# Fitting a minibinder to ribosomal protein cS23

A phenylalanine, the last of three consecutive aromatic residues, marks this site on small ribosomal subunit protein cS23 from Corallinoideae. The binder is a helical miniprotein of 75 residues. All structures and binding outcomes here come from computation, and none is measured.

Target: MKKFTFKILWLENNVALAIDHVVDHGYSPLTSYFFWPRNDAWVQIKTELDSKPWISENDKIDLLNKATAIINYWQENGKEKSILKAQNKFPEFIFCGNN

Starting binder: MSEEERELLKALLEFLERLRPYNPAQYEQIKRSLKQLPEEDYIEFLEVEFADYAETSEEPEFKREWEEVERRIRQ

Here is the predicted structure of the unmutated complex.
């Protein structure tokens, strides 16, 4: 059973990443949104996860690797930043946004 | 920013204040997010956030209020 997931806002000039805790009837926010490239969202996520000692090191590594993957995908897909293609590539994440 | 975009932003910011009694934590999270963004990114961010909250919230009054705002915006 998945303990955490990303919630992703797919925006024109930014991608926003937040981590949610998976709970019985949905999701509970674990972090606020961090915006790439407006800020260095990866470093912000790492700092936030490091501040939470009850999260296992394996979970932190997994979440950071996933954050890298979605940031790289958003960055590399240029003008064609389709939320539908992103959802297909990362079906495990929760996406919100306009196409 | 166009006059139409300015009026839309004003309506969205007014609607944000109506979220506060339903979910103060979400209200504060949205305010923190706006501080990270320039004003030209506010409209898309707020529309995405309000649509998502309306879909996932178990607050039927908030959902109805957002649907009313959304209809007006699309007019």
């Amino acid at each position: 059973m998945k303990k955490f997931t990303f919630k992703i806002l797919w925006l024109e000039n930014n991608v926003a990443l937040a981590i949610d805790h998976v709970v019985d009837h949905g999701y509970s926010p674990l972090t606020s949104y961090f915006f790439w490239p407006r800020n260095d969202a990866w470093v912000q996520i790492k700092t936030e996860l490091d501040s939470k000692p009850w999260i296992s090191e394996n979970d932190k590594i997994d979440l950071l690797n996933k954050a890298t993957a979605i940031i790289n995908y958003w960055q590399e897909n240029g003008k064609e930043k389709s939320i539908l293609k992103a959802q297909n590539k990362f079906p495990e994440f929760i996406f919100c946004g306009n196409n | 920013m166009s006059e139409e975009e300015r009026e839309l932003l004003k309506a969205l910011l007014e609607f944000l204040e109506r979220l506060r009694p339903y979910n103060p934590a979400q209200y504060e999270q949205i305010k923190r997010s706006l501080k990270q963004l320039p004003e030209e990114d506010y409209i898309e961010f707020l529309e995405v956030e309000f649509a998502d909250y309306a879909e996932t919230s178990e607050e039927p009054e908030f959902k109805r209020e957002w649907e009313e705002v959304e209809r007006r915006i699309r007019q």

Each mutant is made from, and compared with, the best design so far, called the working design.

## 1. E49A

Problem: Is E49A worth making in the binder?

Solution: Probably, yes: a large gain in binding is predicted. In helix 3, E49 packs against target L9 and hydrogen-bonds to target Y33, whereas alanine only grazes L9. Binder A25 and Q29 gain contact with target P29, though binder D41 loses its bonds to target N13 and N14. Removing a charge from a greasy surface may let the binder settle better. E49A is kept.

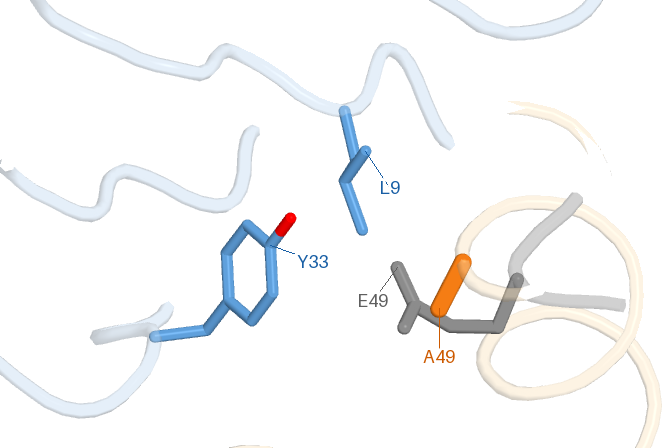
E49A near target L9 and Y33, with the old side chain gray, the new one orange and target residues blue. Each close-up shows one of several predicted models, with close polar atoms joined by dashes; a bond that most other predictions lack is treated as absent in the text.

## 2. L37F

Problem: Does L37F compromise predicted binding?

Solution: Yes, severely. The loop leucine rests on target F35, and phenylalanine touches both F35 and R38. The added contact does not explain the loss, though the ring may be too bulky here.

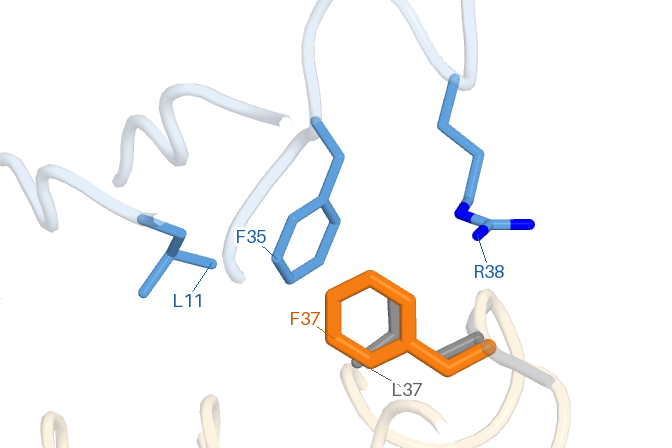
L37F near target L11, F35 and R38.

## 3. Q36E

Problem: Is the predicted effect of Q36E enhancing, neutral or detrimental?

Solution: Strongly detrimental. In helix 2, Q36 hydrogen-bonds to target S32 and the Y33 backbone and lies against F35. The mutant cannot be placed reliably. Glutamate has nearly the same shape, so its negative charge is the likely problem.

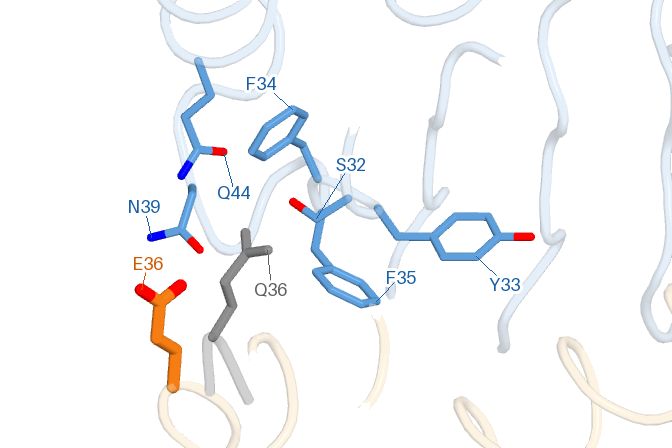
Q36E, overlaid on the earlier pose, near target S32, Y33 and F35.

## 4. E44D and A49G

Problem: Do E44D and A49G together enhance modelled binding?

Solution: No, they greatly diminish it, leaving the binding mode uncertain. Binder E44 had touched target L11 and bonded to the E12 backbone, while A49 grazed target L9. Aspartate may fall short and glycine may loosen helix 3, but their effects cannot be separated.

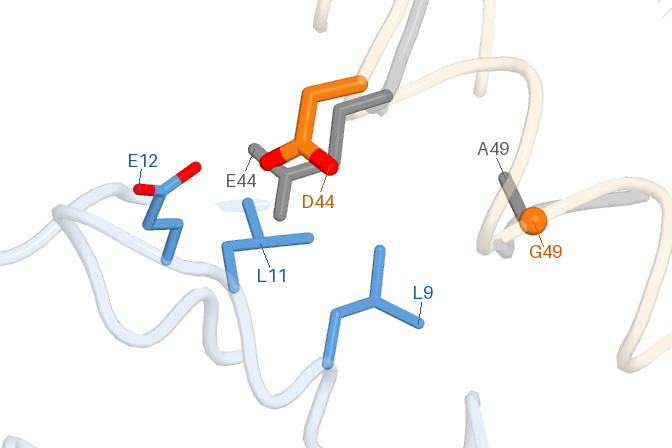
E44D and A49G near target L9, L11 and E12.

## 5. Q26E and Q36K

Problem: Do Q26E and Q36K favour binding or disfavour it?

Solution: The prediction strongly disfavours the pair. Binder position 26 goes from brushing target K7 and P29 to a salt bridge with K7. K36 keeps the glutamine's contacts and adds target F34. These contacts do not account for the drop, and either change could be responsible.

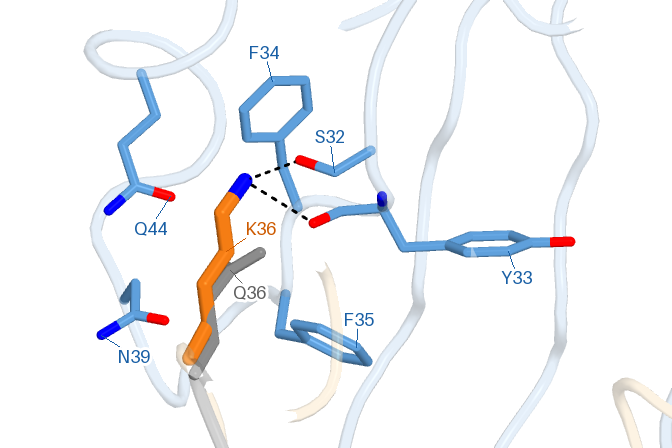
Q36K near target S32, Y33, F34 and F35.

## 6. S33F

Problem: Would S33F be worthwhile?

Solution: Probably not; binding is predicted to fall sharply. This helix 2 serine nestles against target Y33 and F35 and bonds to the Y33 backbone. With phenylalanine, no dependable arrangement emerges, suggesting a space suited to something small and polar.

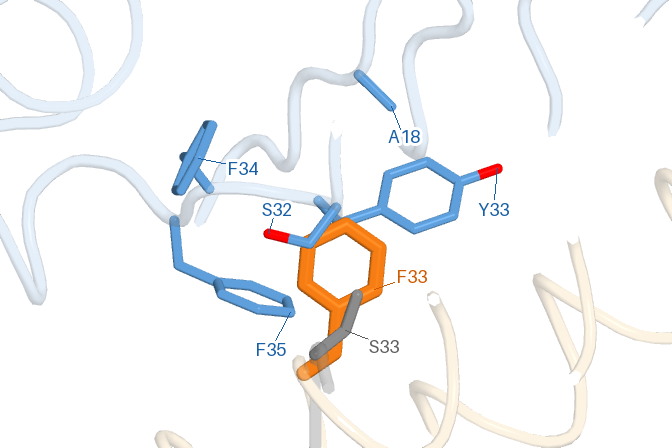
S33F, overlaid on the earlier pose, near target Y33, F34 and F35.

## 7. Q29T and D41A

Problem: Do Q29T and D41A compromise computed binding?

Solution: Yes, heavily. Binder Q29 spans target P29, S32 and Y33 and bonds to the T31 backbone, but the shorter threonine reaches only S32. Alanine also gives up binder D41's salt bridge to target R38. Either loss could matter.

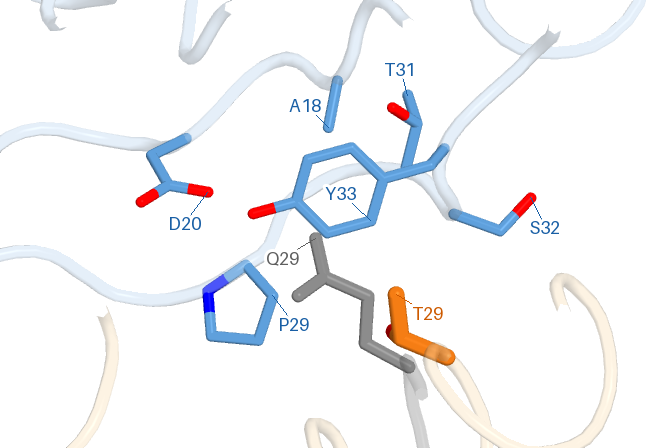
Q29T near target P29, T31, S32 and Y33.

## 8. D52W

Problem: Is D52W expected to be enhancing, neutral or detrimental?

Solution: Detrimental. In helix 3, D52 forms a salt bridge with target K7 and touches L9 and C96. Tryptophan trades the bridge for wider packing, reaching target Y27 and I94, and bonds to the I94 backbone. Despite that reach, the rigid ring may fit awkwardly.

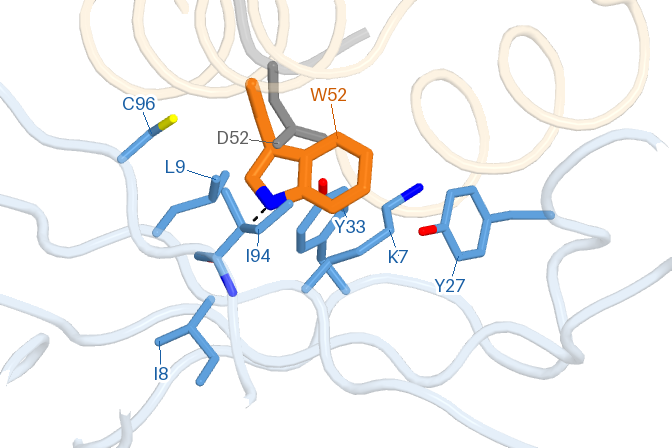
D52W near target K7, L9, Y27, I94 and C96.

## 9. Q26M

Problem: Does Q26M enhance predicted binding?

Solution: No, it diminishes it. In helix 2, glutamine lightly touches target K7 and P29, while methionine only skims P29. Such faint contacts explain little, though a polar group may suit the lysine's surroundings better.

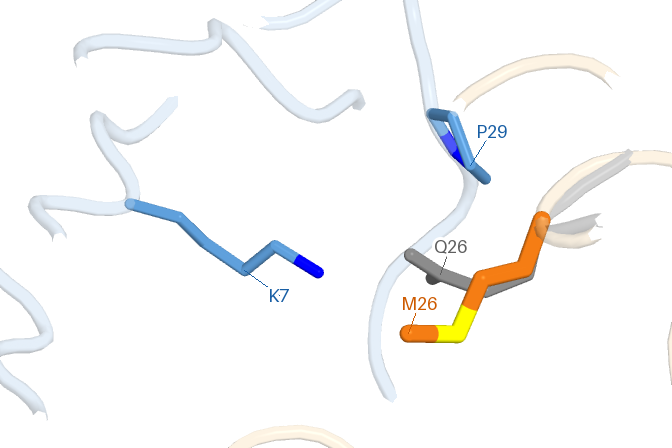
Q26M near target K7 and P29.

## 10. F45M

Problem: Does F45M favour or disfavour modelled binding?

Solution: It strongly disfavours it. Both side chains, in helix 3, meet target L9, Y33 and F35, but binder D52 loses contact with L9. A flexible chain probably fills this hydrophobic patch less well than a flat ring.

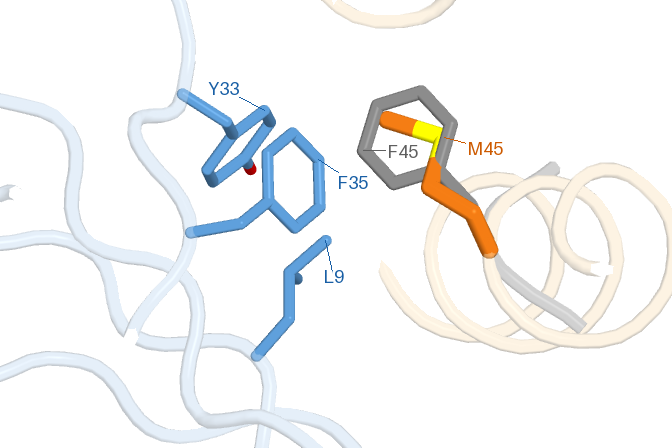
F45M near target L9, Y33 and F35.

## 11. D52M

Problem: Is D52M worth making?

Solution: Probably, yes: a gain in binding is predicted. The salt bridge to target K7 gives way to packing along K7, L9, I94, F95 and C96, and binder T56 now meets I94. Methionine seems able to follow this surface where tryptophan is too bulky. D52M is kept.

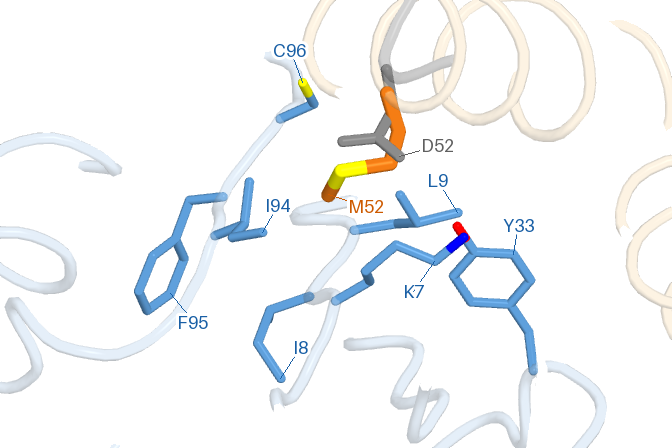
D52M near target K7, L9, I94, F95 and C96.

## 12. Q26H

Problem: Does Q26H compromise predicted binding?

Solution: No, it roughly matches the working design. Binder Q26 now hydrogen-bonds to target K7 and D20 and touches P29. Histidine retains only the P29 contact, so those bonds appear dispensable. The change is not kept.

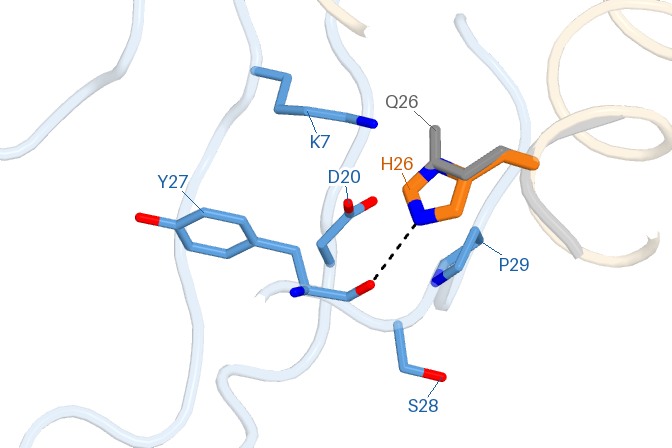
Q26H near target K7, D20 and P29.

## 13. E55D

Problem: Is the computed effect of E55D enhancing, neutral or detrimental?

Solution: Neutral. Shortening this helix 3 side chain reduces its packing on target C96 to a light touch, so that contact probably contributes little. E55 stays.

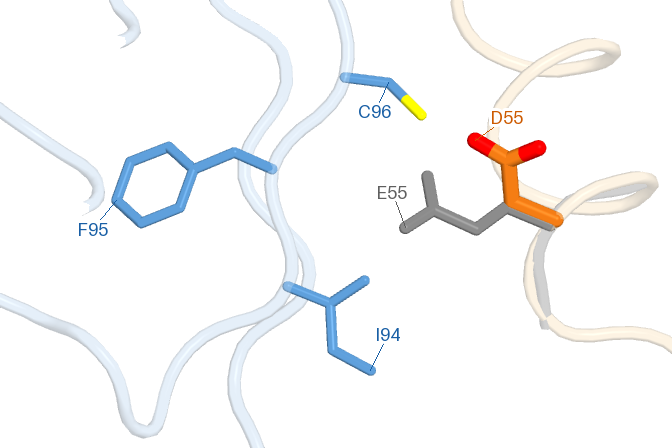
E55D near target I94, F95 and C96.

## 14. L12A and Q26H

Problem: Do L12A and Q26H together enhance predicted binding?

Solution: Yes, they enhance it. H26 stays on target P29 and swaps the glutamine's bonds to K7 and D20 for one to the Y27 backbone. Binder position 12, in helix 1, has no lasting target contact before or after. Since Q26H alone is neutral, L12A seems to contribute indirectly, perhaps only alongside histidine. Both are kept.

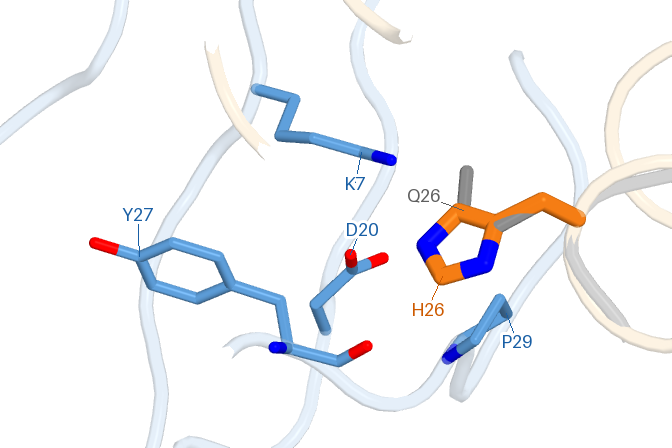
Q26H near target K7, D20, Y27 and P29.

## 15. Q36W

Problem: Does Q36W favour or disfavour modelled binding?

Solution: Neither, it seems. Tryptophan still lies on target F34 and F35 but loses the glutamine's bonds to target Q44 and the Y33 backbone. Aromatic packing may compensate. Q36 stays.

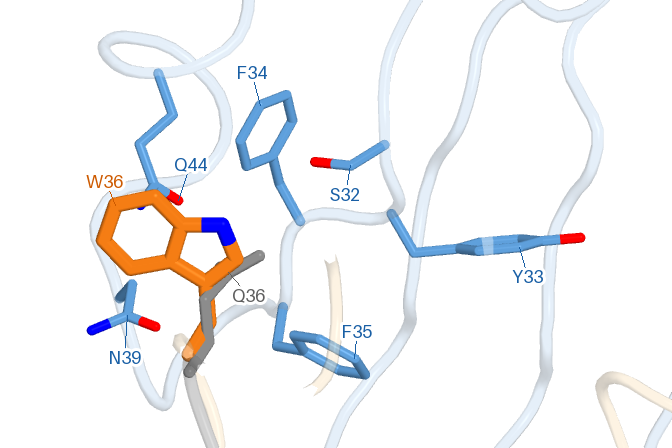
Q36W near target Y33, F34, F35 and Q44.

## 16. M52E

Problem: Would M52E be worthwhile?

Solution: Probably not; binding is predicted to fall. Glutamate restores a salt bridge to target K7 but loses methionine's hold on I94 and F95. Well-fitted nonpolar packing appears more valuable here than charge pairing.

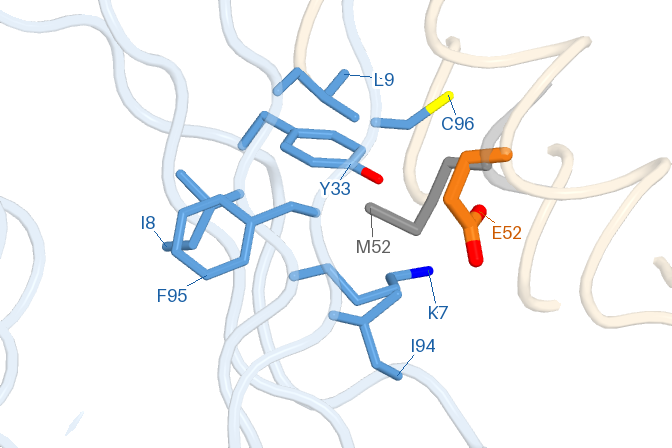
M52E near target K7, L9, I94 and F95.

## 17. F45W

Problem: Does F45W compromise predicted binding?

Solution: Yes, it does. Tryptophan meets the same target L9, Y33 and F35, but binder E44 loses its contacts with target L11 and the E12 backbone. The larger ring may nudge helix 3 away.

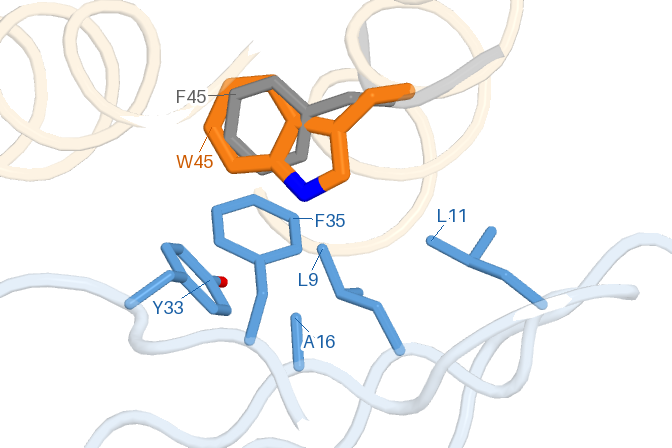
F45W near target L9, L11, Y33 and F35.

## 18. A25P

Problem: Is A25P expected to be enhancing, neutral or detrimental?

Solution: Neutral. Alanine and proline both rest on target P29, and this early position in helix 2 apparently tolerates proline's rigidity. A25 stays.

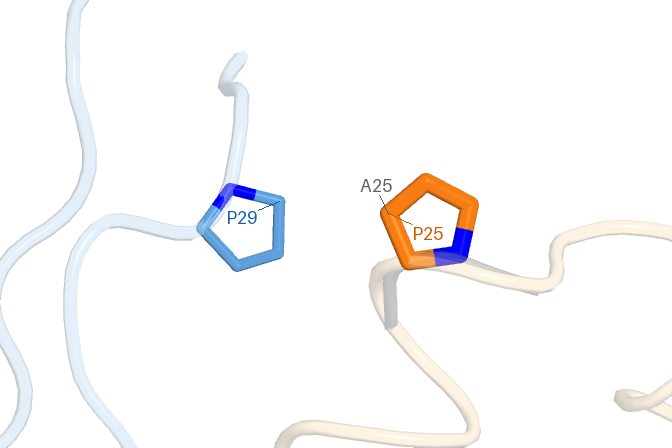
A25P near target P29.

## What the target wants

The best design carries L12A, Q26H, E49A and D52M, and is predicted to bind far better than the start.

Final binder: MSEEERELLKAALEFLERLRPYNPAHYEQIKRSLKQLPEEDYIEFLEVAFAMYAETSEEPEFKREWEEVERRIRQ

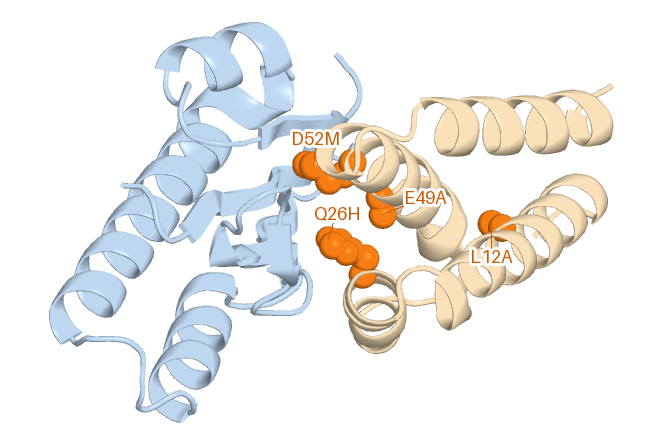
The final complex, with the target pale blue, the binder pale orange and the changed side chains as orange spheres.

The predictions favour a closely fitted nonpolar face on binder helix 3: phenylalanine at 45 against target L9, Y33 and F35, alanine at 49, and flexible methionine at 52 reaching target I94 to C96. Binder V48 packs alongside, while D41 pairs with target R38 and E44 bonds to the E12 backbone, though none of these is tested alone.

On helix 2, they favour small, polar S33 and an uncharged residue at 36, either glutamine or tryptophan. Binder Q29 bonds to the target T31 backbone, and position 26 does best as histidine paired with A12. In the following loop, L37 suits target F35.

The predictions argue against phenylalanine at binder positions 33 and 37, tryptophan at 45 and 52, methionine at 26 and 45, and acidic side chains at 36, 49 and 52. Extra contacts or a new salt bridge do not by themselves improve modelled binding.